# Tuning a minibinder against a PqqD family protein

The target was a PqqD family protein from Erythrobacteraceae, or possibly one domain of it: MAIPRKLTANFVATEVDDETLIVDLDGGFLFSLSGTARAVWHAIDGVSDAALIAESMAIAHDGDVRLIADDIDELLSDLERAALVELV

The starting design was a 66-residue minibinder: SRDFSSIRFLVHLSEAILEMLRRGEDPEVIIEAADREIEANEDPEIRELYRLFRKAVERLAEERRQ

This is the structural model for those sequences.
Amino acid sequence: MAIPRKLTANFVATEVDDETLIVDLDGGFLFSLSGTARAVWHAIDGVSDAALIAESMAIAHDGDVRLIADDIDELLSDLERAALVELV
Amino acid sequence: SRDFSSIRFLVHLSEAILEMLRRGEDPEVIIEAADREIEANEDPEIRELYRLFRKAVERLAEERRQ
Repeated sequence: MAIPRKLTANFVATEVDDETLIVDLDGGFLFSLSGTARAVWHAIDGVSDAALIAESMAIAHDGDVRLIADDIDELLSDLERAALVELV
Repeated sequence: SRDFSSIRFLVHLSEAILEMLRRGEDPEVIIEAADREIEANEDPEIRELYRLFRKAVERLAEERRQ
């Protein structure tokens, strides 16, 4: 089971209004995370696996854990491709 | 919309700004570079993206004082 871990040397991130803005220092892209994507980003603690994060989000949003888990997997893949996280 | 992957990919920053970020340039210098990009671009979407970047630099400068 994959555990996401932030690669903090590769980006700078800060909170602006209700968004998390992330500058990827390698690729040079600016990202904005809002809503549940922002909540998932904040839940990445280097200890919780994707399944635990999905269950937490499903409880918090009273949602379908299967659909949320698929969305989280896609989000984590996007973050890994951008070198913002690694999956261990 | 309401989808779970609310990531907005804003813009690839100019190489000049990227180099400034990598070397730890003073935030005010980076902000002036972002303002120059805003003034140079007529596309309102690109102008808004650089305004968001500029806010991020201001916020990071504030965090360094804590």

All structures and binding effects here were computed, and none was tested experimentally.

## The site

In the starting model, binder residues Ser6 to Leu13 ran alongside target residues Gly28 to Ser34, pairing with them through backbone hydrogen bonds. Binder Phe4 and Ile7 reached the target's helices, near Ile72 and Leu75 respectively. The binder's third helix lay across target strand residues Val12, Thr14, Val16, Leu21 and Val23, while its first helix met the target loop from Leu25 to Gly28.

Each design placed one binder mutation in the current lead, the best design up to that point.

## Design 1: p.Arg8Glu

Predicted affinity went down with p.Arg8Glu, and the starting design remained the current lead. Binder Arg8 had formed a salt bridge with target Glu19 and a backbone hydrogen bond with target Ser32. Glutamate may have been repelled by Glu19, although the variant could not be placed reliably on the target.

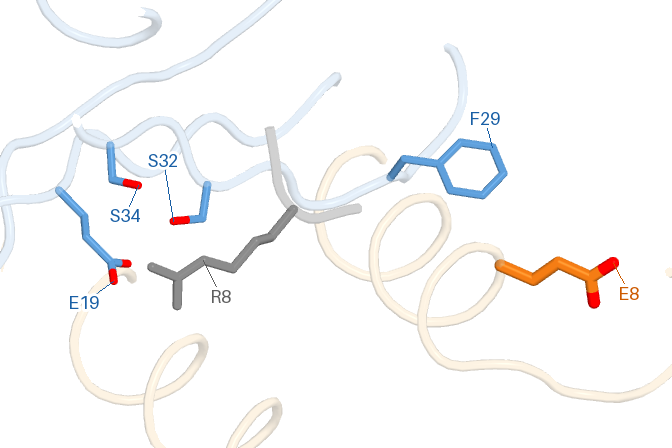
The p.Arg8Glu variant laid onto the earlier pose, with the old side chain gray, the new one orange, and target Glu19, Phe29, Ser32 and Ser34 blue. These views use one predicted model apiece and draw its polar contacts as dashes; the text follows the consensus of the predictions, so the two can differ.

## Design 2: p.Ile7Met

For p.Ile7Met, predicted binding was higher, and this design became the current lead. In the loop before the binder's strand, Ile7 had touched target Leu33 and Leu75. Methionine kept both and added Phe31 and Leu79, suggesting that a longer, flexible side chain filled this hydrophobic patch better. Elsewhere, binder His12 met target Gly28 and binder Lys55 paired with target Asp17, while binder Arg8 lost its salt bridge.

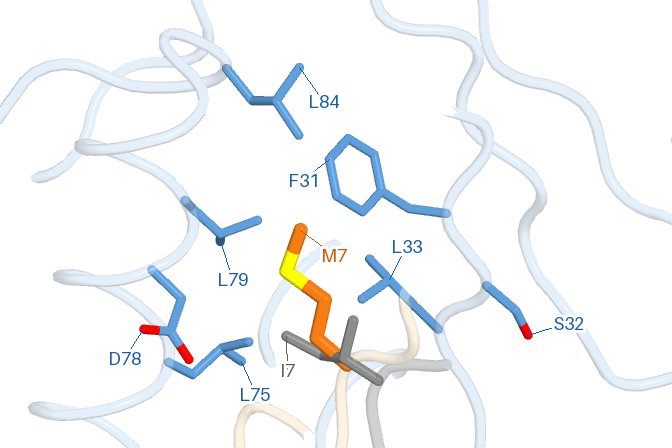
Mutation p.Ile7Met among target Phe31, Leu33, Leu75 and Leu79.

## Design 3: p.His12Tyr

For modeled binding, p.His12Tyr was detrimental, so it was dropped. Binder strand residue His12 had hydrogen-bonded to the backbone of target Gly27 and rested against Gly28 and Phe29. Tyrosine retained only Phe29, while binder Phe4 gained target Val40. The larger ring may have fitted poorly beside this loop, but the lost contacts were not necessarily the cause.

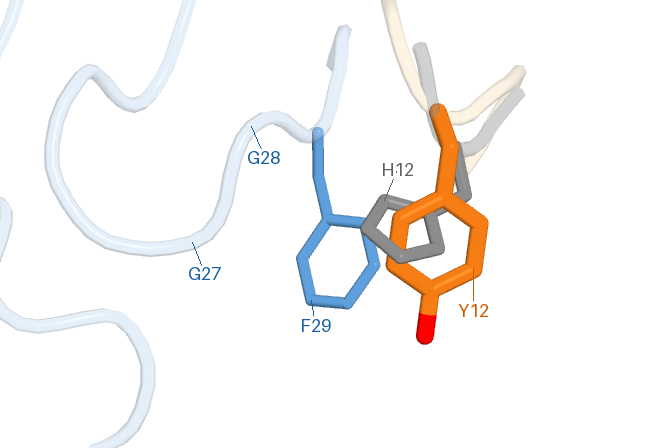
Mutation p.His12Tyr beside target Gly27, Gly28 and Phe29.

## Design 4: p.Ser1Lys

Following p.Ser1Lys, the binder was predicted to bind about as strongly as before. Neither residue held a lasting target contact from the binder's N-terminus. Binder Phe4 picked up target Val40 and binder Leu13 met target Gly28, with no evident benefit, and the current lead stood.

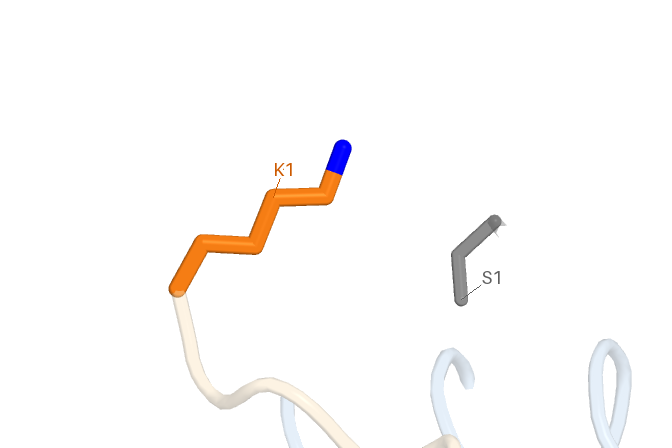
Mutation p.Ser1Lys, with the old binder laid onto the new pose and no target residue near enough to draw.

## Design 5: p.Leu10Met

Computed affinity fell with p.Leu10Met, and leucine stayed. Methionine preserved this strand position's backbone hydrogen bond to target Leu30 and its packing against Leu30 and Ser32, but lost Phe31. Its neighbors loosened too: binder Phe9 left target Phe29, and binder Val11 lost both its hydrogen bond and its packing with target Leu30. Disturbed strand pairing may have outweighed new contacts from binder Phe4 and Arg8.

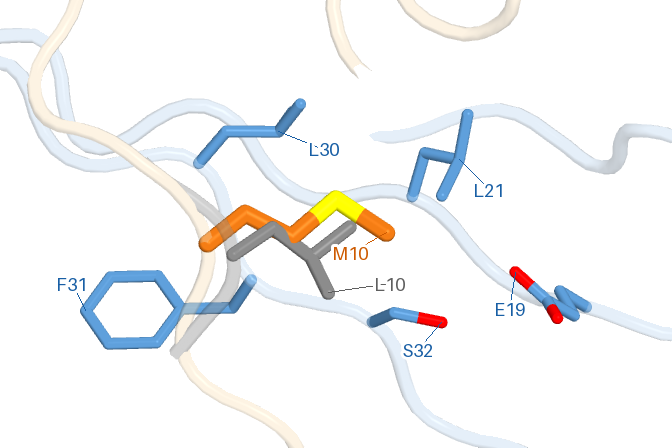
Mutation p.Leu10Met near target Leu30, Phe31 and Ser32.

## Design 6: p.Ser1Asn

For p.Ser1Asn, predicted binding was steady, and the mutation was not kept. Like serine and lysine, asparagine found no stable partner on the target, which suggested that the binder's first residue lay outside the working interface.

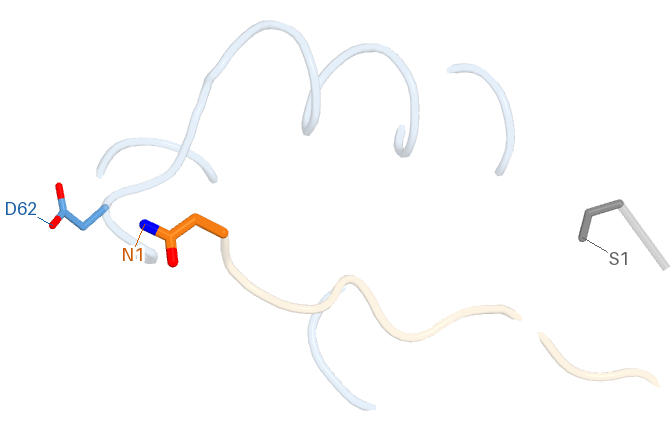
Mutation p.Ser1Asn and target Asp62, with the old binder laid onto the new pose.

## Design 7: p.Leu13Tyr

The mutation p.Leu13Tyr was predicted to harm binding and was set aside. Just past the binder's strand, Leu13 had nestled against target Val23. Tyrosine lost that contact while keeping the backbone hydrogen bond to target Gly28. Binder His12 and Arg22 also lost hydrogen bonds to target Gly27 and Asp26, respectively, so the bulky ring may have unsettled the fit around this target loop.

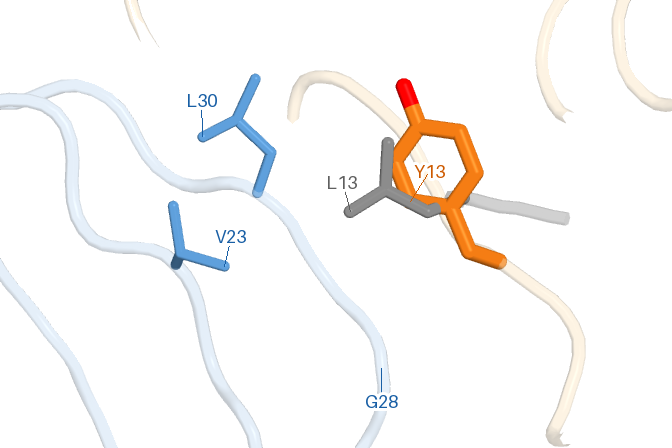
Mutation p.Leu13Tyr with target Val23, Gly28 and Leu30.

## Design 8: p.Leu10Asn

Following p.Leu10Asn, modeled binding was about as strong as before, leaving the current lead unchanged. Asparagine touched only target Phe31, giving up leucine's backbone hydrogen bond to Leu30 and its packing with Leu30 and Ser32. Binder Phe9, Val11 and Phe53 also lost contacts. Possibly in compensation, binder Arg8 regained its salt bridge to target Glu19, and binder Leu13 reached target Leu30.

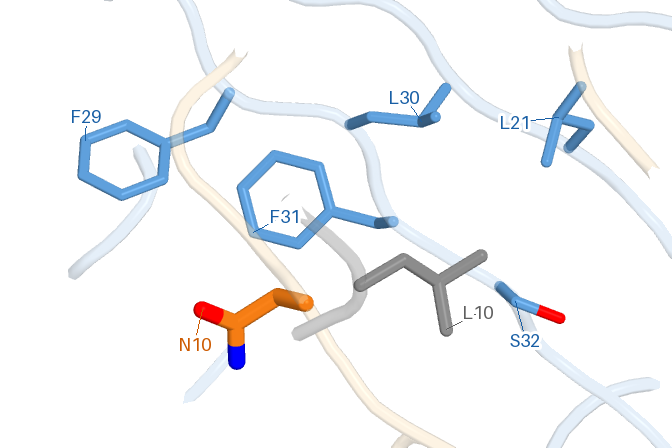
Mutation p.Leu10Asn alongside target Phe29, Leu30, Phe31 and Ser32.

## Design 9: p.Leu21Trp

Predicted affinity dropped with p.Leu21Trp, which was discarded. In the binder's first helix, Leu21 had only grazed target Val23 and Leu25. Tryptophan pressed against target Val12 and Leu25, and other contacts appeared elsewhere, although binder Val11 lost its packing with target Leu30. The contacts gave no clear explanation, a reminder that added packing need not improve a design.

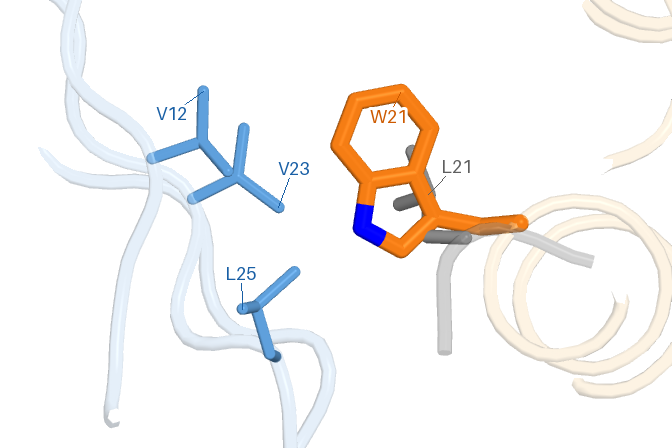
Mutation p.Leu21Trp near target Val12, Val23 and Leu25.

## Design 10: p.Arg8Thr

For p.Arg8Thr, computed binding was lower, so arginine stayed in the strand. Both residues made the same backbone hydrogen bond to target Ser32, leaving the result unexplained by contacts. Threonine and glutamate both removed a positive charge, so arginine may have offered general attraction to this acidic target even without a steady salt bridge.

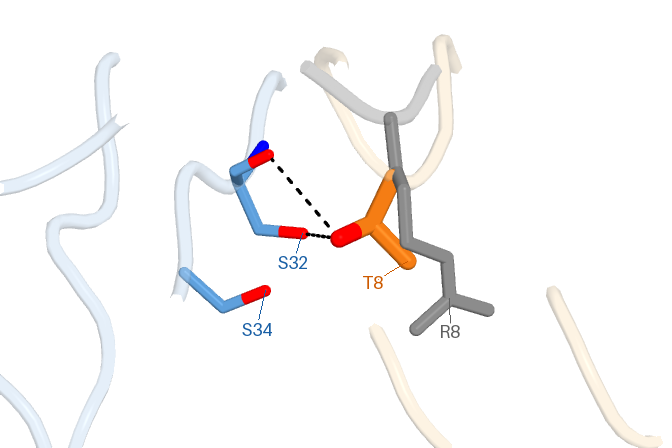
Mutation p.Arg8Thr beside target Ser32 and Ser34.

## Design 11: p.Leu52Lys

For predicted binding, p.Leu52Lys was beneficial, and it joined Met7 in the current lead. On the binder's third helix, Leu52 had merely brushed target Leu21. Lysine formed a salt bridge with target Glu19, plausibly because its long, positively charged side chain could reach an acid that binder Arg8 no longer engaged. Binder Phe4 also gained target Val40, while binder Lys55 lost its bridge to target Asp17.

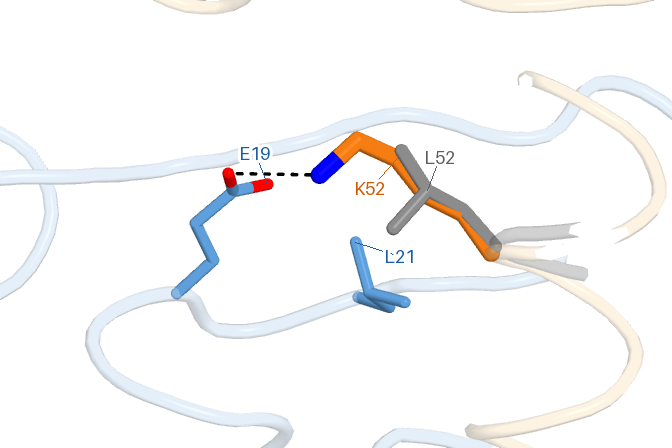
Mutation p.Leu52Lys with target Glu19 and Leu21.

## Design 12: p.Ser5Asn

Following p.Ser5Asn, the binder was expected to hold the target about as well as before, and serine was retained. This loop position traded contacts with target Asp71 and Glu74 for target Gly35. Binder Leu13 and Lys55 recovered target Val23 and Asp17, respectively, while binder Phe4 lost target Val40. The exchanges apparently balanced out.

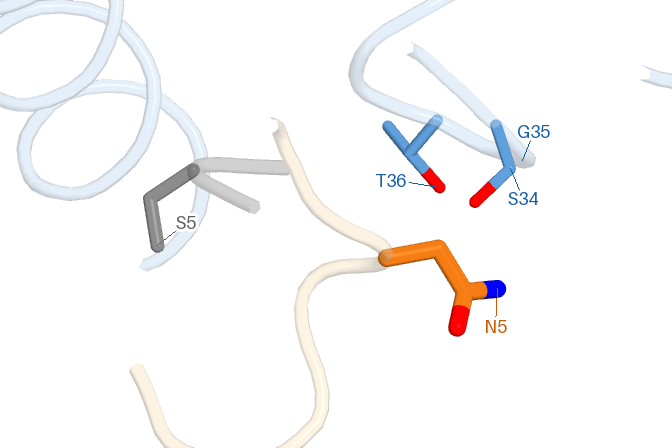
Mutation p.Ser5Asn near target Ser34, Gly35 and Thr36, with the old binder laid onto the new pose.

## Design 13: p.Phe9Leu

Predicted affinity went up with p.Phe9Leu, which was carried forward. From the binder's strand, leucine touched target Phe29 and Phe31 just as phenylalanine had. A smaller aliphatic side chain may have sat more comfortably against those rings, though the unchanged partners could not confirm this. Binder Arg2 also gained a hydrogen bond to the backbone of target His61.

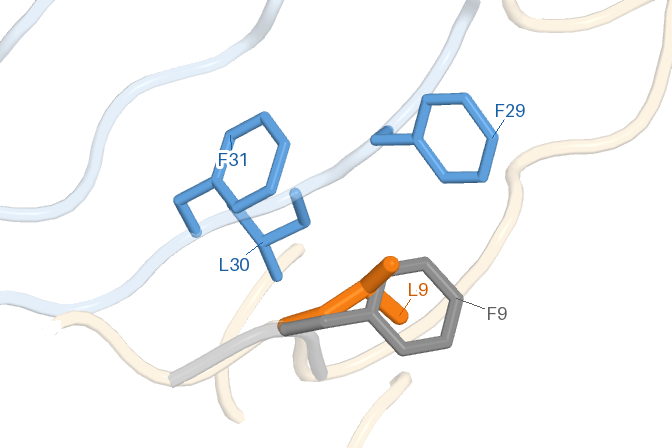
Mutation p.Phe9Leu with target Phe29, Leu30 and Phe31.

## Design 14: p.Leu49Gly

For p.Leu49Gly, modeled binding was higher, making this the current lead. Both residues, in the binder's third helix, made only glancing contact with target Leu30, so local packing did not explain the gain. Farther away, binder Phe4 gained target Ile72, and binder Asp3 no longer sat close to the like-charged target Asp71. Reduced repulsion may have helped, although binder Arg2 and Asp3 lost hydrogen bonds to the target.

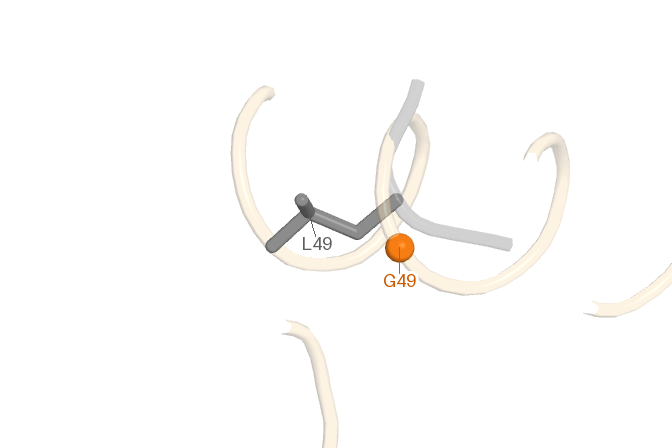
Mutation p.Leu49Gly, with no target residue close enough to draw.

## Design 15: p.Phe4Ser

For computed binding, p.Phe4Ser was neutral, and it was not adopted. Binder loop residue Phe4 had leaned on target Thr36, Asp71 and Ile72, whereas serine made no persistent contact. The ring therefore seemed to contribute less than its packing suggested.

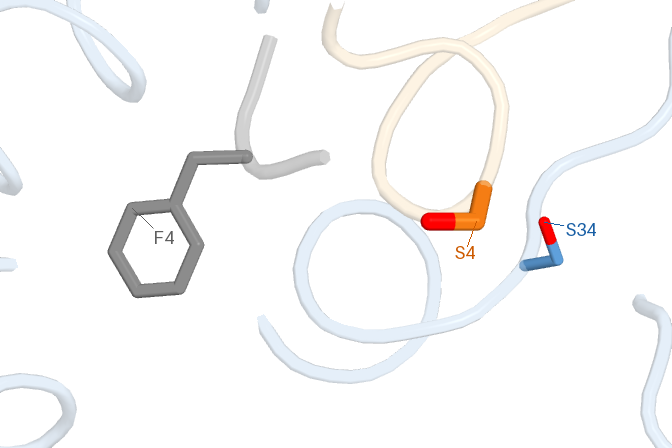
Mutation p.Phe4Ser and target Ser34, with the old binder laid onto the new pose.

## Design 16: p.Phe4Met

Following p.Phe4Met, predicted binding was about as strong as before, and the current lead stood. Methionine kept the ring's contacts with target Thr36 and Asp71 but lost Ile72, while binder Met7 regained target Leu75. A flexible hydrophobic residue appeared to offer no more here than serine had.

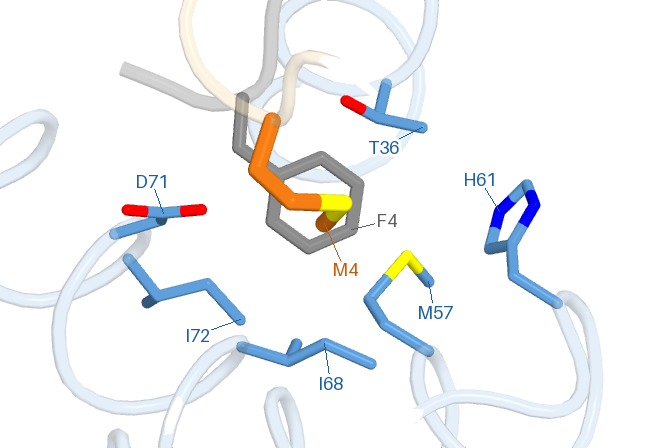
Mutation p.Phe4Met among target Thr36, Ile68, Asp71 and Ile72.

## Design 17: p.Phe4Pro

Computed affinity stayed flat with p.Phe4Pro, so phenylalanine remained. Proline gave up all of the ring's steady contacts, and binder Asp3 again approached target Asp71. Tolerance of such different side chains implied that position 4 carried little of the interface. The result also cast doubt on charge relief as the explanation for p.Leu49Gly.

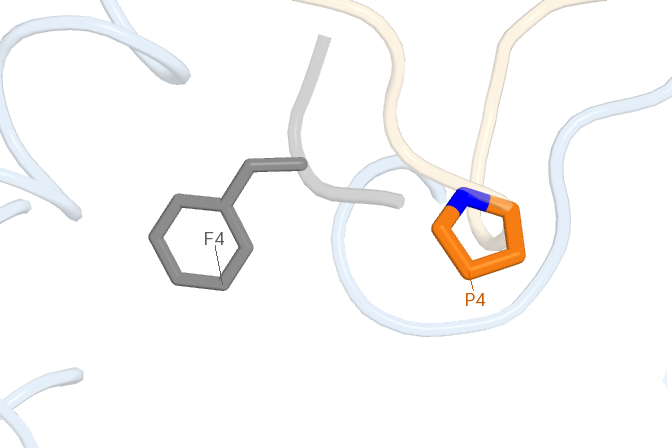
Mutation p.Phe4Pro, with the old binder laid onto the new pose and no target residue within drawing range.

## Design 18: p.His12Ile

For p.His12Ile, predicted binding held steady, and histidine was kept. Isoleucine touched target Phe29 but lost the hydrogen bond to Gly27 and the contact with Gly28. Tyrosine had lost the same interactions in an earlier lead and fared worse, which pointed to its size or shape as the likelier problem.

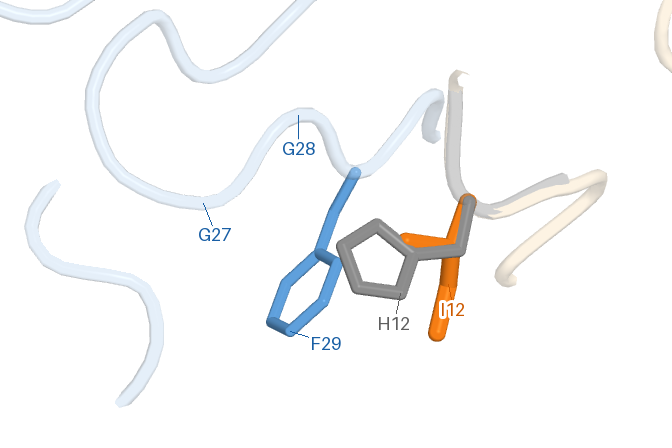
Mutation p.His12Ile beside target Gly27, Gly28 and Phe29.

## Design 19: p.Leu10His

For modeled binding, p.Leu10His was neutral, and it was not carried forward. Histidine preserved leucine's interactions with target Leu30 and Ser32, adding a contact with Phe31 and a hydrogen bond to Ser32. Binder Asp3 gained a backbone hydrogen bond to target Thr36, and binder Phe4 shifted from target Ile72 to His61. The cost of stripping water from a polar side chain may have offset the additions.

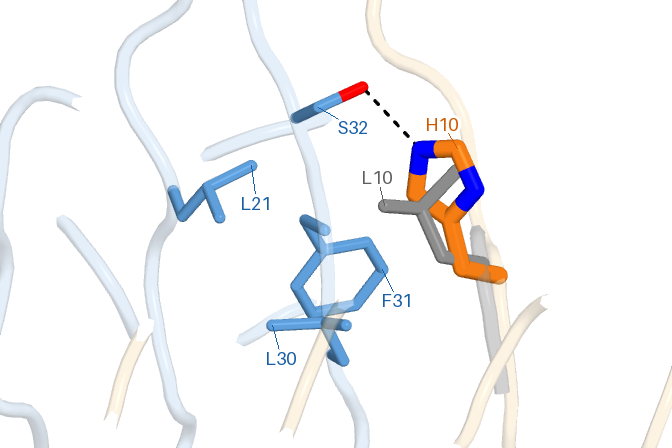
Mutation p.Leu10His near target Leu21, Leu30, Phe31 and Ser32.

## The final design: p.Ile7Met, p.Phe9Leu, p.Leu49Gly and p.Leu52Lys

Design 14 was the best overall. It ranked far above the start in predicted binding, and its interface was modeled with confidence.

Its sequence was: SRDFSSMRLLVHLSEAILEMLRRGEDPEVIIEAADREIEANEDPEIREGYRKFRKAVERLAEERRQ

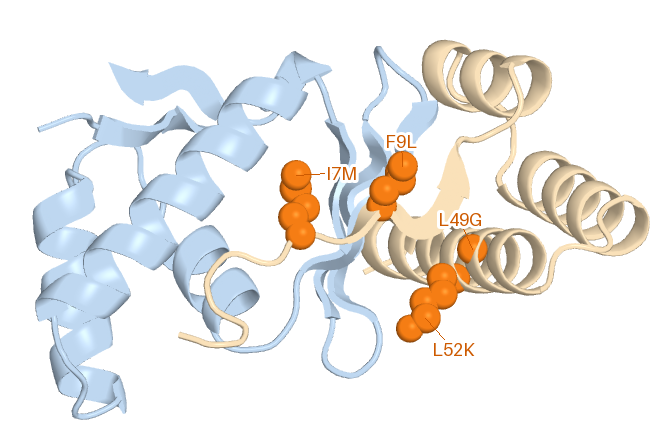
The final complex, with the target pale blue, the binder pale orange and the side chains that differ from the start as orange spheres.

## What this target wants from a binder

The predictions favored a binder strand paired with target Gly28 to Ser32 through the backbones of binder residues 8, 10, 11 and 13. Around that pairing, they preferred a long, flexible hydrophobic residue at binder position 7, where methionine reached target Phe31, Leu33 and Leu79. They also favored arginine at 8, and leucine over the aromatic residues compared with it at 9 and 13.

On the binder's third helix, the models favored a positive charge at 52, facing target Glu19, and glycine over leucine at 49, for reasons that remained unclear. Binder Phe53, Lys55, Ala56, Arg59, Leu60 and Glu63 covered the target's strands, while binder Leu18 and Arg22 held the loop around target Leu25, but none of these was varied.

The predictions argued against glutamate or threonine at binder position 8, methionine at 10, tyrosine at 12 or 13, and tryptophan at 21. They tolerated asparagine or histidine at 10, isoleucine at 12 and every substitution tried at 1, 4 and 5. Overall, they favored well-fitted aliphatic side chains and complementary charge over added aromatic bulk.